Variants of a minibinder against a class I SAM-dependent DNA methyltransferase

The target was a bacterial class I SAM-dependent DNA methyltransferase.

Target sequence: MIPDTPFLVIPEVSSERREYAPIGWLEPPVIPSNKLRLLANATLNEFAVLTSAMHMAWLRYIGGRLESRYQYSVGVNYNTFPMPPKASDLSRLEPLAQAVLDARAAHARATLAELYDPDLMPPNLRRAHRALDRAVDRLYLRAGFASERERVEHLFMLYERIRTPLDAVARGKPKRRRKSDSRGAA

Starting binder: MNREEVEKEVRKSFKANGGKMVILPTANGGRTILIELPEELIDEDEDGEPYLSEEVIDAFYEIYLFFQ

Computed backbone of the complex, before any changes:
């Protein structure tokens, strides 16, 4: 399916050496590779949060606990990642997200993989990310975070707020039989 | 959105995604939350089709309200 609005693409394989996930912001009619996870109807606010240190901290925490190699998965990484919980002024992220995209565009001959290689990442791109990270951190906690460990602890608290209602249903649910072989040709 | 509206969007998303996941709309910034469901939360109706119980819908409504 080809999106008709801007969309995000997330590589399934990510180097653990990267400081930031190399998330693509693409527009129609670009057709993404089937090795990319696609998030349709994307906004710059979504891009800002997913390209931030908060999302990267979660990827490292989950990746290290669930697989022996860091591999991005919609079910494991995207679906579990807690977005900021309450209405806040997300519009402040848009100029910062755009600054990241502009910094990428200033290096038109480099691939996204090269720009996000920790040995090759340009200083202007790194500065744009640091400014974005400060703003994203403050959406979660006004004082910000002093370390990646603090980011992970906060995100896990939010994750529990998402999972607890679903887990409670699962724990209380009696096992129920259904007719699973309705065709009868077993 | 009220509970009825959330339920409608959840069931629509669930069916559109092959009875495996829900894309939950949020009021905060208008963004979408993608939630892949564990198999034990997915029931079958009388025709063997994937189905979400009212308890699961209540859980999604609680999550929706948290992200308002």
């Amino acid at each position: 399916m080809i999106p008709d609005t801007p969309f995000l693409v997330i590589p399934e394989v990510s180097s653990e050496r990267r400081e930031y996930a190399p998330i693509g912001w693409l527009e129609p009619p670009v057709i993404p590779s089937n090795k990319l996870r696609l998030l349709a109807n994307a906004t710059l606010n979504e891009f800002a949060v997913l390209t931030s240190a908060m999302h990267m901290a979660w990827l490292r925490y989950i990746g290290g606990r669930l697989e022996s190699r860091y591999q991005y998965s919609v079910g494991v990484n995207y679906n579990t990642f807690p977005m900021p919980p309450k209405a806040s002024d997300l519009s402040r992220l848009e100029p910062l997200a755009q600054a990241v995209l502009d910094a990428r565009a200033a290096h038109a001959r480099a691939t996204l993989a090269e720009l996000y290689d920790p040995d090759l990442m340009p200083p202007n791109l790194r500065r744009a990310h640091r400014a974005l990270d400060r703003a994203v951190d403050r959406l979660y906690l006004r004082a910000g975070f002093a370390s990646e460990r603090e980011r992970v602890e906060h995100l896990f608290m939010l994750y529990e707020r998402i999972r607890t209602p679903l887990d409670a249903v699962a724990r209380g649910k009696p096992k129920r039989r259904r007719k699973s072989d309705s065709r009868g040709a077993a | 959105m009220n509970r009825e509206e959330v339920e409608k969007e959840v069931r629509k998303s669930f069916k559109a995604n092959g009875g495996k996941m829900v894309i939950l709309p949020t009021a905060n910034g208008g963004r979408t939350i993608l939630i892949e469901l564990p198999e034990e939360l997915i029931d079958e109706d009388e025709d063997g089709e994937p189905y979400l119980s009212e308890e699961v819908i209540d859980a999604f409504y609680e999550i929706y309200l948290f992200f308002q």

Every structure, and every gain or loss in stability described here, was computed rather than measured.

1. Glutamine in place of binder Ile33, with leucine in place of Phe67, was predicted to stabilize the complex. Ile33, on the second strand, had made no lasting contact, whereas glutamine hydrogen-bonded to the backbone of target Phe81 and Met83 and touched Ile162. Leu67, on the second helix, kept the ring's contacts with target Pro85 and Ile162. The new bonds may explain the gain, though neither swap was tested alone. This became the working design.

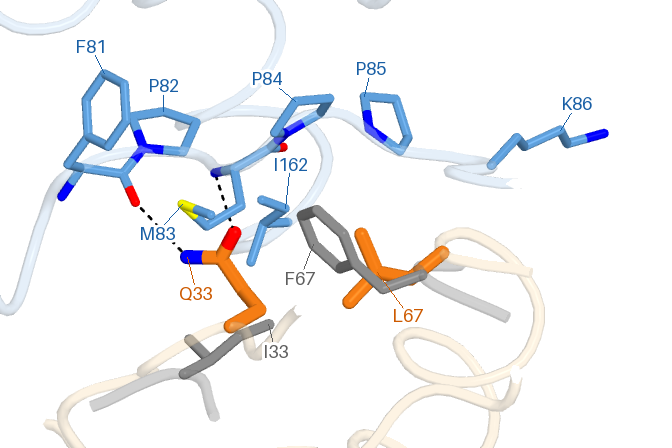
Glutamine in place of Ile33 and leucine in place of Phe67 near target Phe81, Met83, Pro85 and Ile162, with old side chains gray, new ones orange and target residues blue. Dashes in these pictures mark polar contacts in a single prediction; the text goes by what most predictions agree on, which may be fewer bonds.

2. Isoleucine in place of Thr26 and proline in place of Leu34 were predicted to stabilize the complex, and both were carried forward. The loop threonine had lacked a steady partner, while isoleucine lay against target Pro85 and Lys86, plausibly burying nonpolar surface. Proline kept leucine's contacts with target Tyr78 and Asn79, although binder Gln33 lost its new hydrogen bonds.

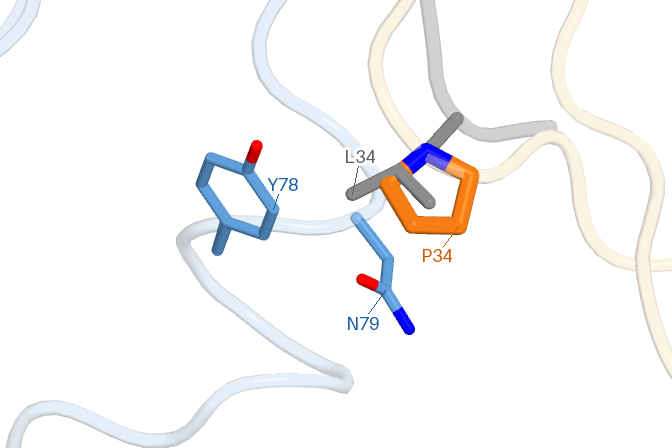
Proline in place of Leu34, beside target Tyr78 and Asn79.

3. With valine in place of Arg31 and asparagine in place of Gln68, the prediction was a large destabilization. The loop arginine had formed a salt bridge with target Glu46 and a hydrogen bond to the Asn41 backbone. Valine, probably too short, offered nothing in return, and the binder shifted. Its terminal position 68 stayed marginal.

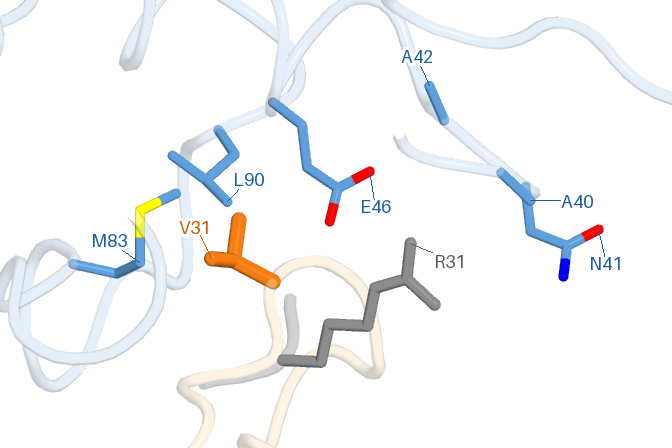
Valine in place of Arg31, near target Asn41 and Glu46.

4. This round put isoleucine in place of Leu37 and threonine in place of Glu62, and was predicted to destabilize the complex. Loop position 37 lost a glancing contact with target Leu166, while threonine still met target Pro165. Threonine's poorer fit to a helix may have contributed.

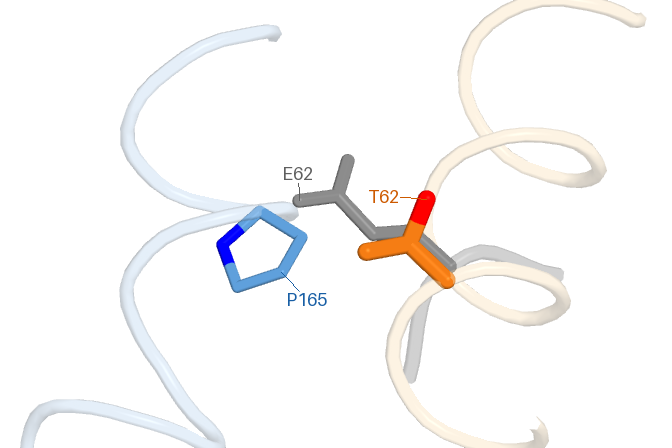
Threonine in place of Glu62, beside target Pro165.

5. Methionine in place of Ala27, together with tryptophan in place of Leu67, was predicted to destabilize the complex strongly. Alanine had rested on target Lys86 and Ala87, but methionine only grazed Ala87. Tryptophan bonded to the backbone of target Met83 and Pro84, yet binder Ile26 and Asn28 lost contacts along that stretch, suggesting that added bulk displaced their loop.

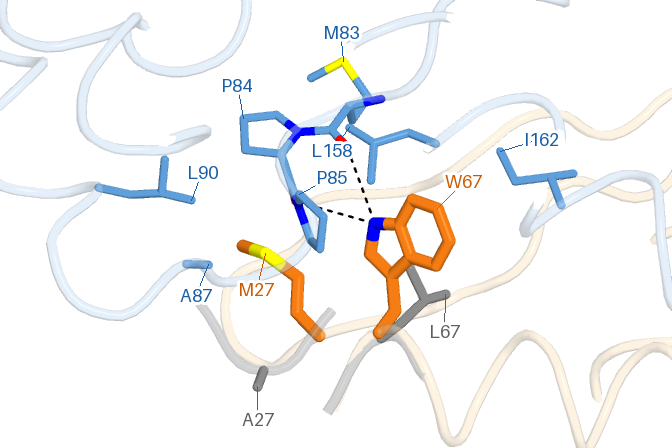
Methionine in place of Ala27 and tryptophan in place of Leu67, around target Met83, Pro84 and Ala87.

6. Glutamine in place of Arg31 and methionine in place of Gln33 brought a large predicted destabilization. Gln31 touched target Leu90 but gave up the salt bridge. Position 33 moved from target Asn79 and Phe81 to Pro82, Met83 and Ile162, while binder Ile26 lost its packing. The new contacts apparently did not cover the losses.

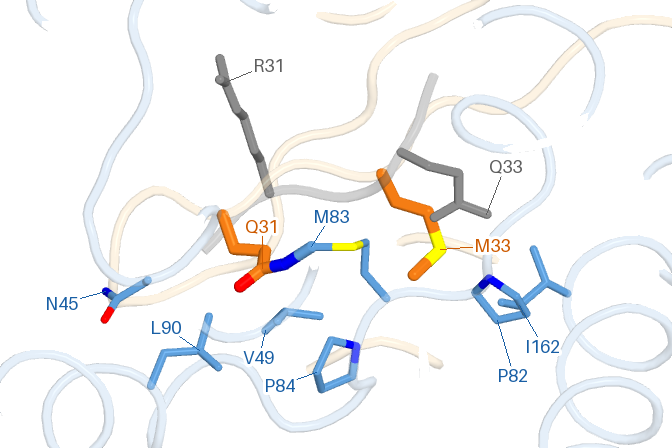
Glutamine in place of Arg31 and methionine in place of Gln33, with target Pro82, Met83, Leu90 and Ile162.

7. Tryptophan in place of both Leu41 and Phe60 was predicted to destabilize the complex severely. Loop residue Leu41 had covered target Leu166, Val169, Ala170 and Lys173, and helical Phe60 had shared Leu166. The variant could not be placed reliably, so crowding against this target helix is only an inference.

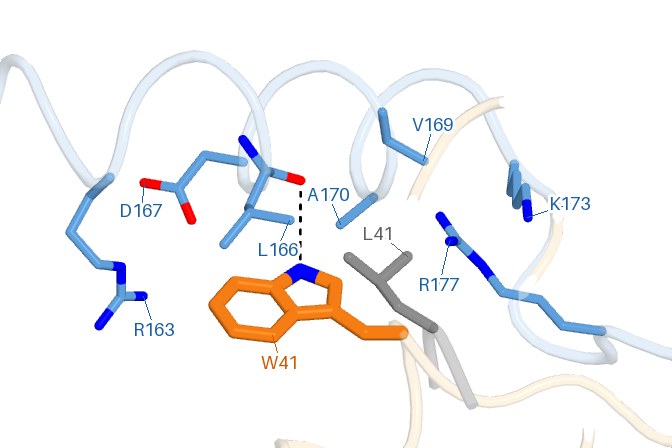
Tryptophan in place of Leu41, near target Leu166, Val169 and Ala170.

8. Next came valine in place of Arg31 and phenylalanine in place of Leu67, predicted to destabilize the complex greatly. Valine again found no steady partner. Phenylalanine lay on target Pro85 and Ile162, but the backbone bond to target Lys86 was gone. The resemblance to round 3 cast suspicion on valine without isolating it.

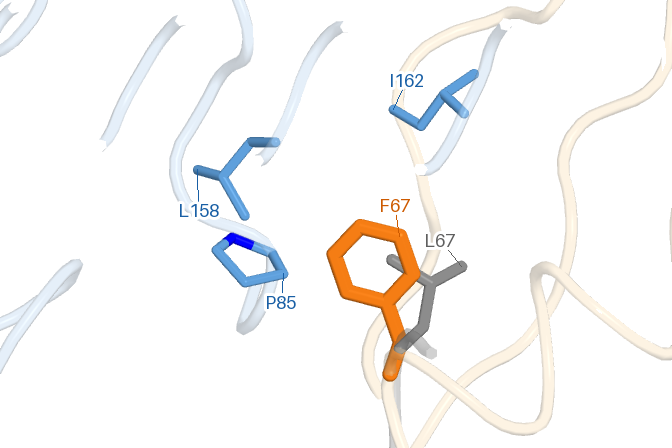
Phenylalanine in place of Leu67 near target Pro85 and Ile162, with the old binder laid onto the new pose.

9. For tryptophan in place of Ile63 and aspartate in place of Phe66, a large destabilization was predicted. On the binder's second helix, Ile63 had met target Ile162, Pro165 and Leu166, and Phe66 had met target Lys86, Leu158 and Arg161. No dependable arrangement emerged, but extra bulk and a charge probably suited this largely nonpolar patch poorly.

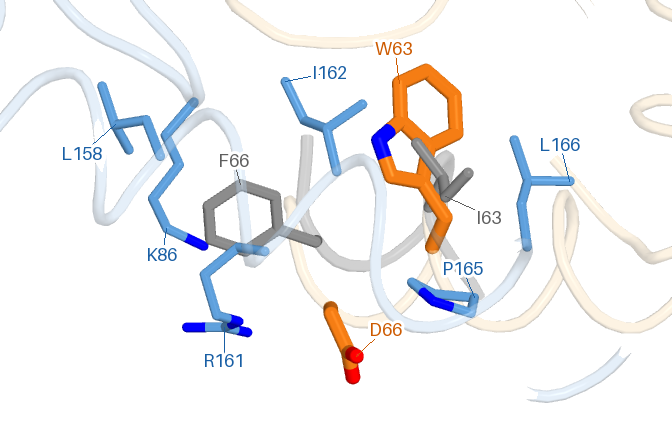
Tryptophan in place of Ile63 and aspartate in place of Phe66, laid onto the earlier pose near target Leu158, Ile162 and Pro165.

10. Aspartate in place of Glu36 and valine in place of Leu37 were predicted to destabilize the complex. Aspartate preserved the strand's bonds to target Asn79 and Arg163, while valine lost a faint touch on target Leu166. The binder shifted and its Ile26 lost packing, which these small local changes did not readily explain.

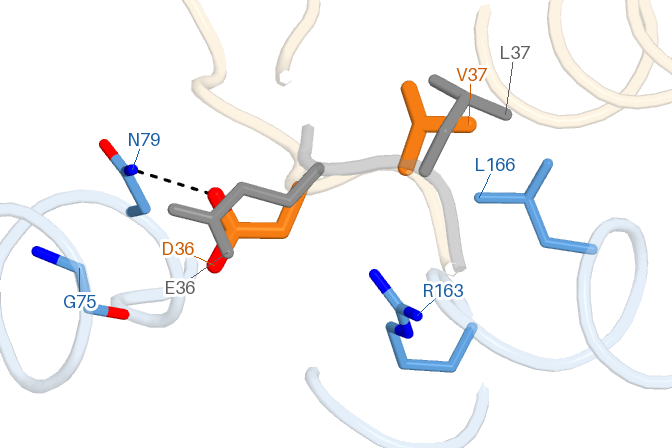
Aspartate in place of Glu36 and valine in place of Leu37, with target Asn79, Arg163 and Leu166.

11. Pairing isoleucine in place of Gly30 with methionine in place of Gln33 was predicted to destabilize the complex sharply. Glycine had only brushed target Leu90, whereas isoleucine packed there and on Asn45 and Met83. Methionine met target Thr80, Phe81 and Tyr159. Binder residues 26 to 28 each lost a contact, so their loop may have needed glycine's flexibility.

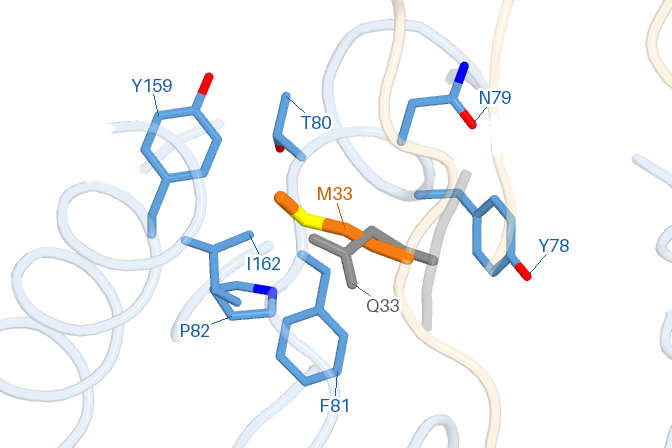
Methionine in place of Gln33, among target Thr80, Phe81 and Tyr159.

12. Tyrosine in place of both Asn28 and Leu41 gave a large predicted destabilization. Asparagine had hydrogen-bonded to target Pro84, Lys86 and Ser88, while the ring kept only packing on Ala87 and Leu90. Tyr41 gained a bond to target Asp167 but left Val169 and Lys173. The binder moved, perhaps for want of the small amide's bonds.

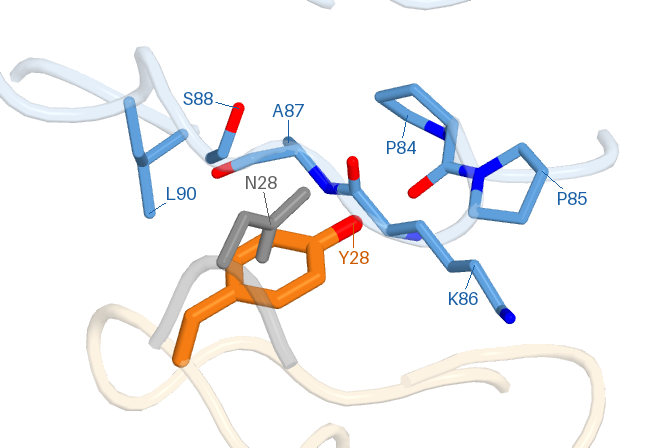
Tyrosine in place of Asn28, along target Pro84 to Ser88 and Leu90.

13. Lysine in place of Pro34 and tryptophan in place of Glu39 were predicted to destabilize the complex. Lysine kept proline's partners and added a bond to target Tyr78, while loop position 39 lost a light touch on target Arg176. The cost may have arisen elsewhere, since binder Asn28 lost hydrogen bonds.

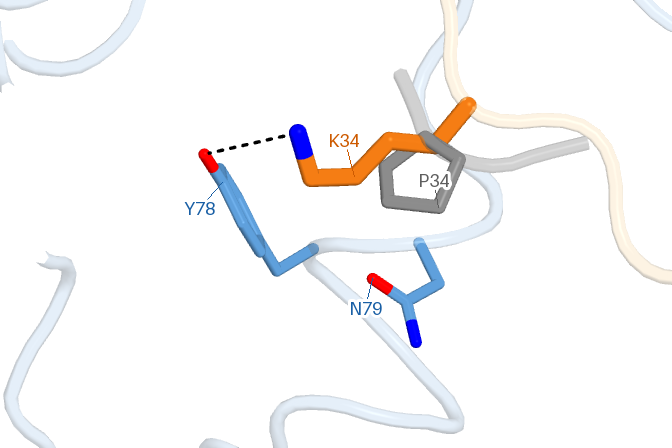
Lysine in place of Pro34, beside target Tyr78 and Asn79.

14. With isoleucine in place of Leu41 and methionine in place of Phe66, the complex was predicted to be far less stable. Isoleucine retained all of leucine's partners except target Lys173. Methionine reached target Pro165 but abandoned Lys86, Leu158 and Arg161, making loss of the ring the likelier cause.

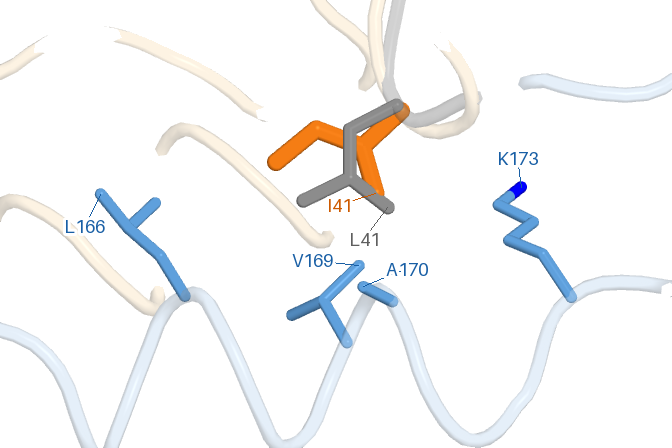
Isoleucine in place of Leu41, with target Leu166, Val169, Ala170 and Lys173.

15. Tyrosine in place of Glu36 and arginine in place of Pro38 were predicted to destabilize the complex markedly. Tyrosine lost glutamate's hydrogen bond to target Asn79, and arginine, like proline, only skimmed the target around Arg163. Both the missing bond and a looser loop could have mattered.

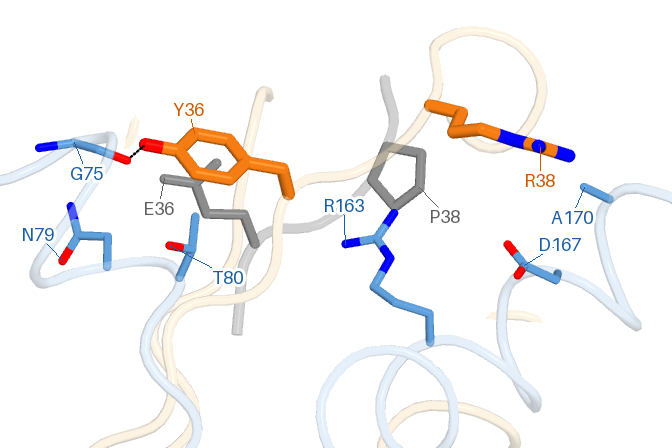
Tyrosine in place of Glu36 and arginine in place of Pro38, near target Asn79 and Arg163.

16. This round tried leucine in place of Pro34 and lysine in place of Glu44, with a large predicted destabilization. Leucine held target Asn79 but lost Tyr78, and position 44, on the third strand, had no steady partner either way. Proline may have helped set the strand's shape, though the contacts left the size of the loss unexplained.

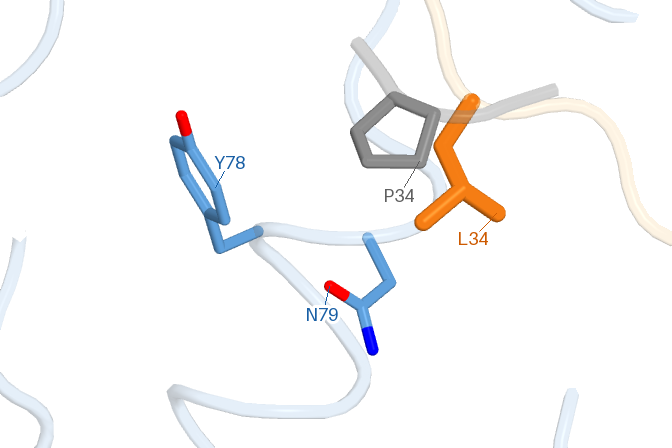
Leucine in place of Pro34, beside target Tyr78 and Asn79.

17. Serine in place of Ala27 and leucine in place of Arg31 were predicted to stabilize the complex, and both entered the working design. Serine exchanged alanine's packing for a bond to the target Lys86 backbone and contact with Ser88. Leucine traded arginine's polar bonds for packing on target Asn45, Glu46, Val49, Pro84 and Leu90, apparently filling a site that valine and glutamine had not. Binder Ile26 gained contacts while Asn28 lost some. Neither swap could be credited alone.

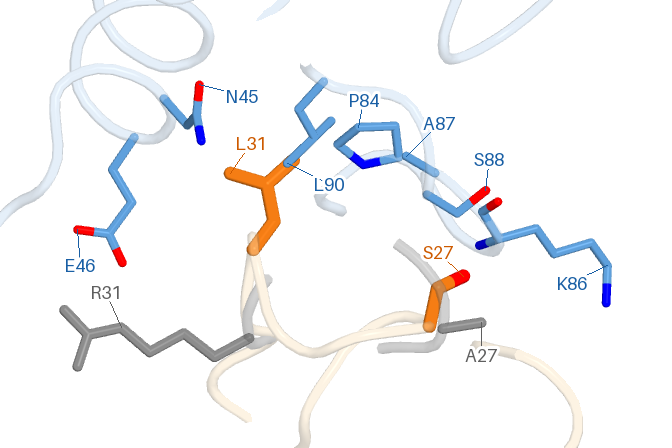
Serine in place of Ala27 and leucine in place of Arg31, with target Asn45, Glu46, Lys86 and Leu90.

The design from round 17 was the best overall, and its complex was predicted to be far more stable than the starting one. It carried Ile26, Ser27, Leu31, Gln33, Pro34 and Leu67.

Final binder: MNREEVEKEVRKSFKANGGKMVILPISNGGLTQPIELPEELIDEDEDGEPYLSEEVIDAFYEIYLFLQ

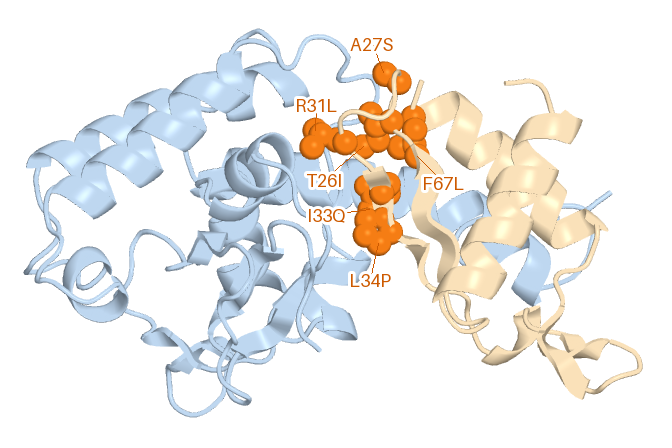
The final complex, with the target pale blue, the binder pale orange and side chains that differ from the start as orange spheres.

The predictions favored a nonpolar face against target Leu158 to Ala170, built from aliphatic side chains at binder positions 41, 59 and 63 and phenylalanines at 60 and 66. Along target Met83 to Leu90, they favored binder Ile26 and Leu67 for packing, small hydrogen-bonding residues at 27 and 28, and a leucine at 31 that also reached target Val49. On the binder's strand, the preferred set was Gln33 for the target's backbone, Pro34 against target Tyr78, and Glu36 bonded to target Asn79.

Because swaps came in pairs, the cautions are tentative. The predictions disfavored variants with bulky residues at binder positions 27, 28 or 30, valine or glutamine at 31, methionine at 33, larger rings in the nonpolar face, or no ring at 66.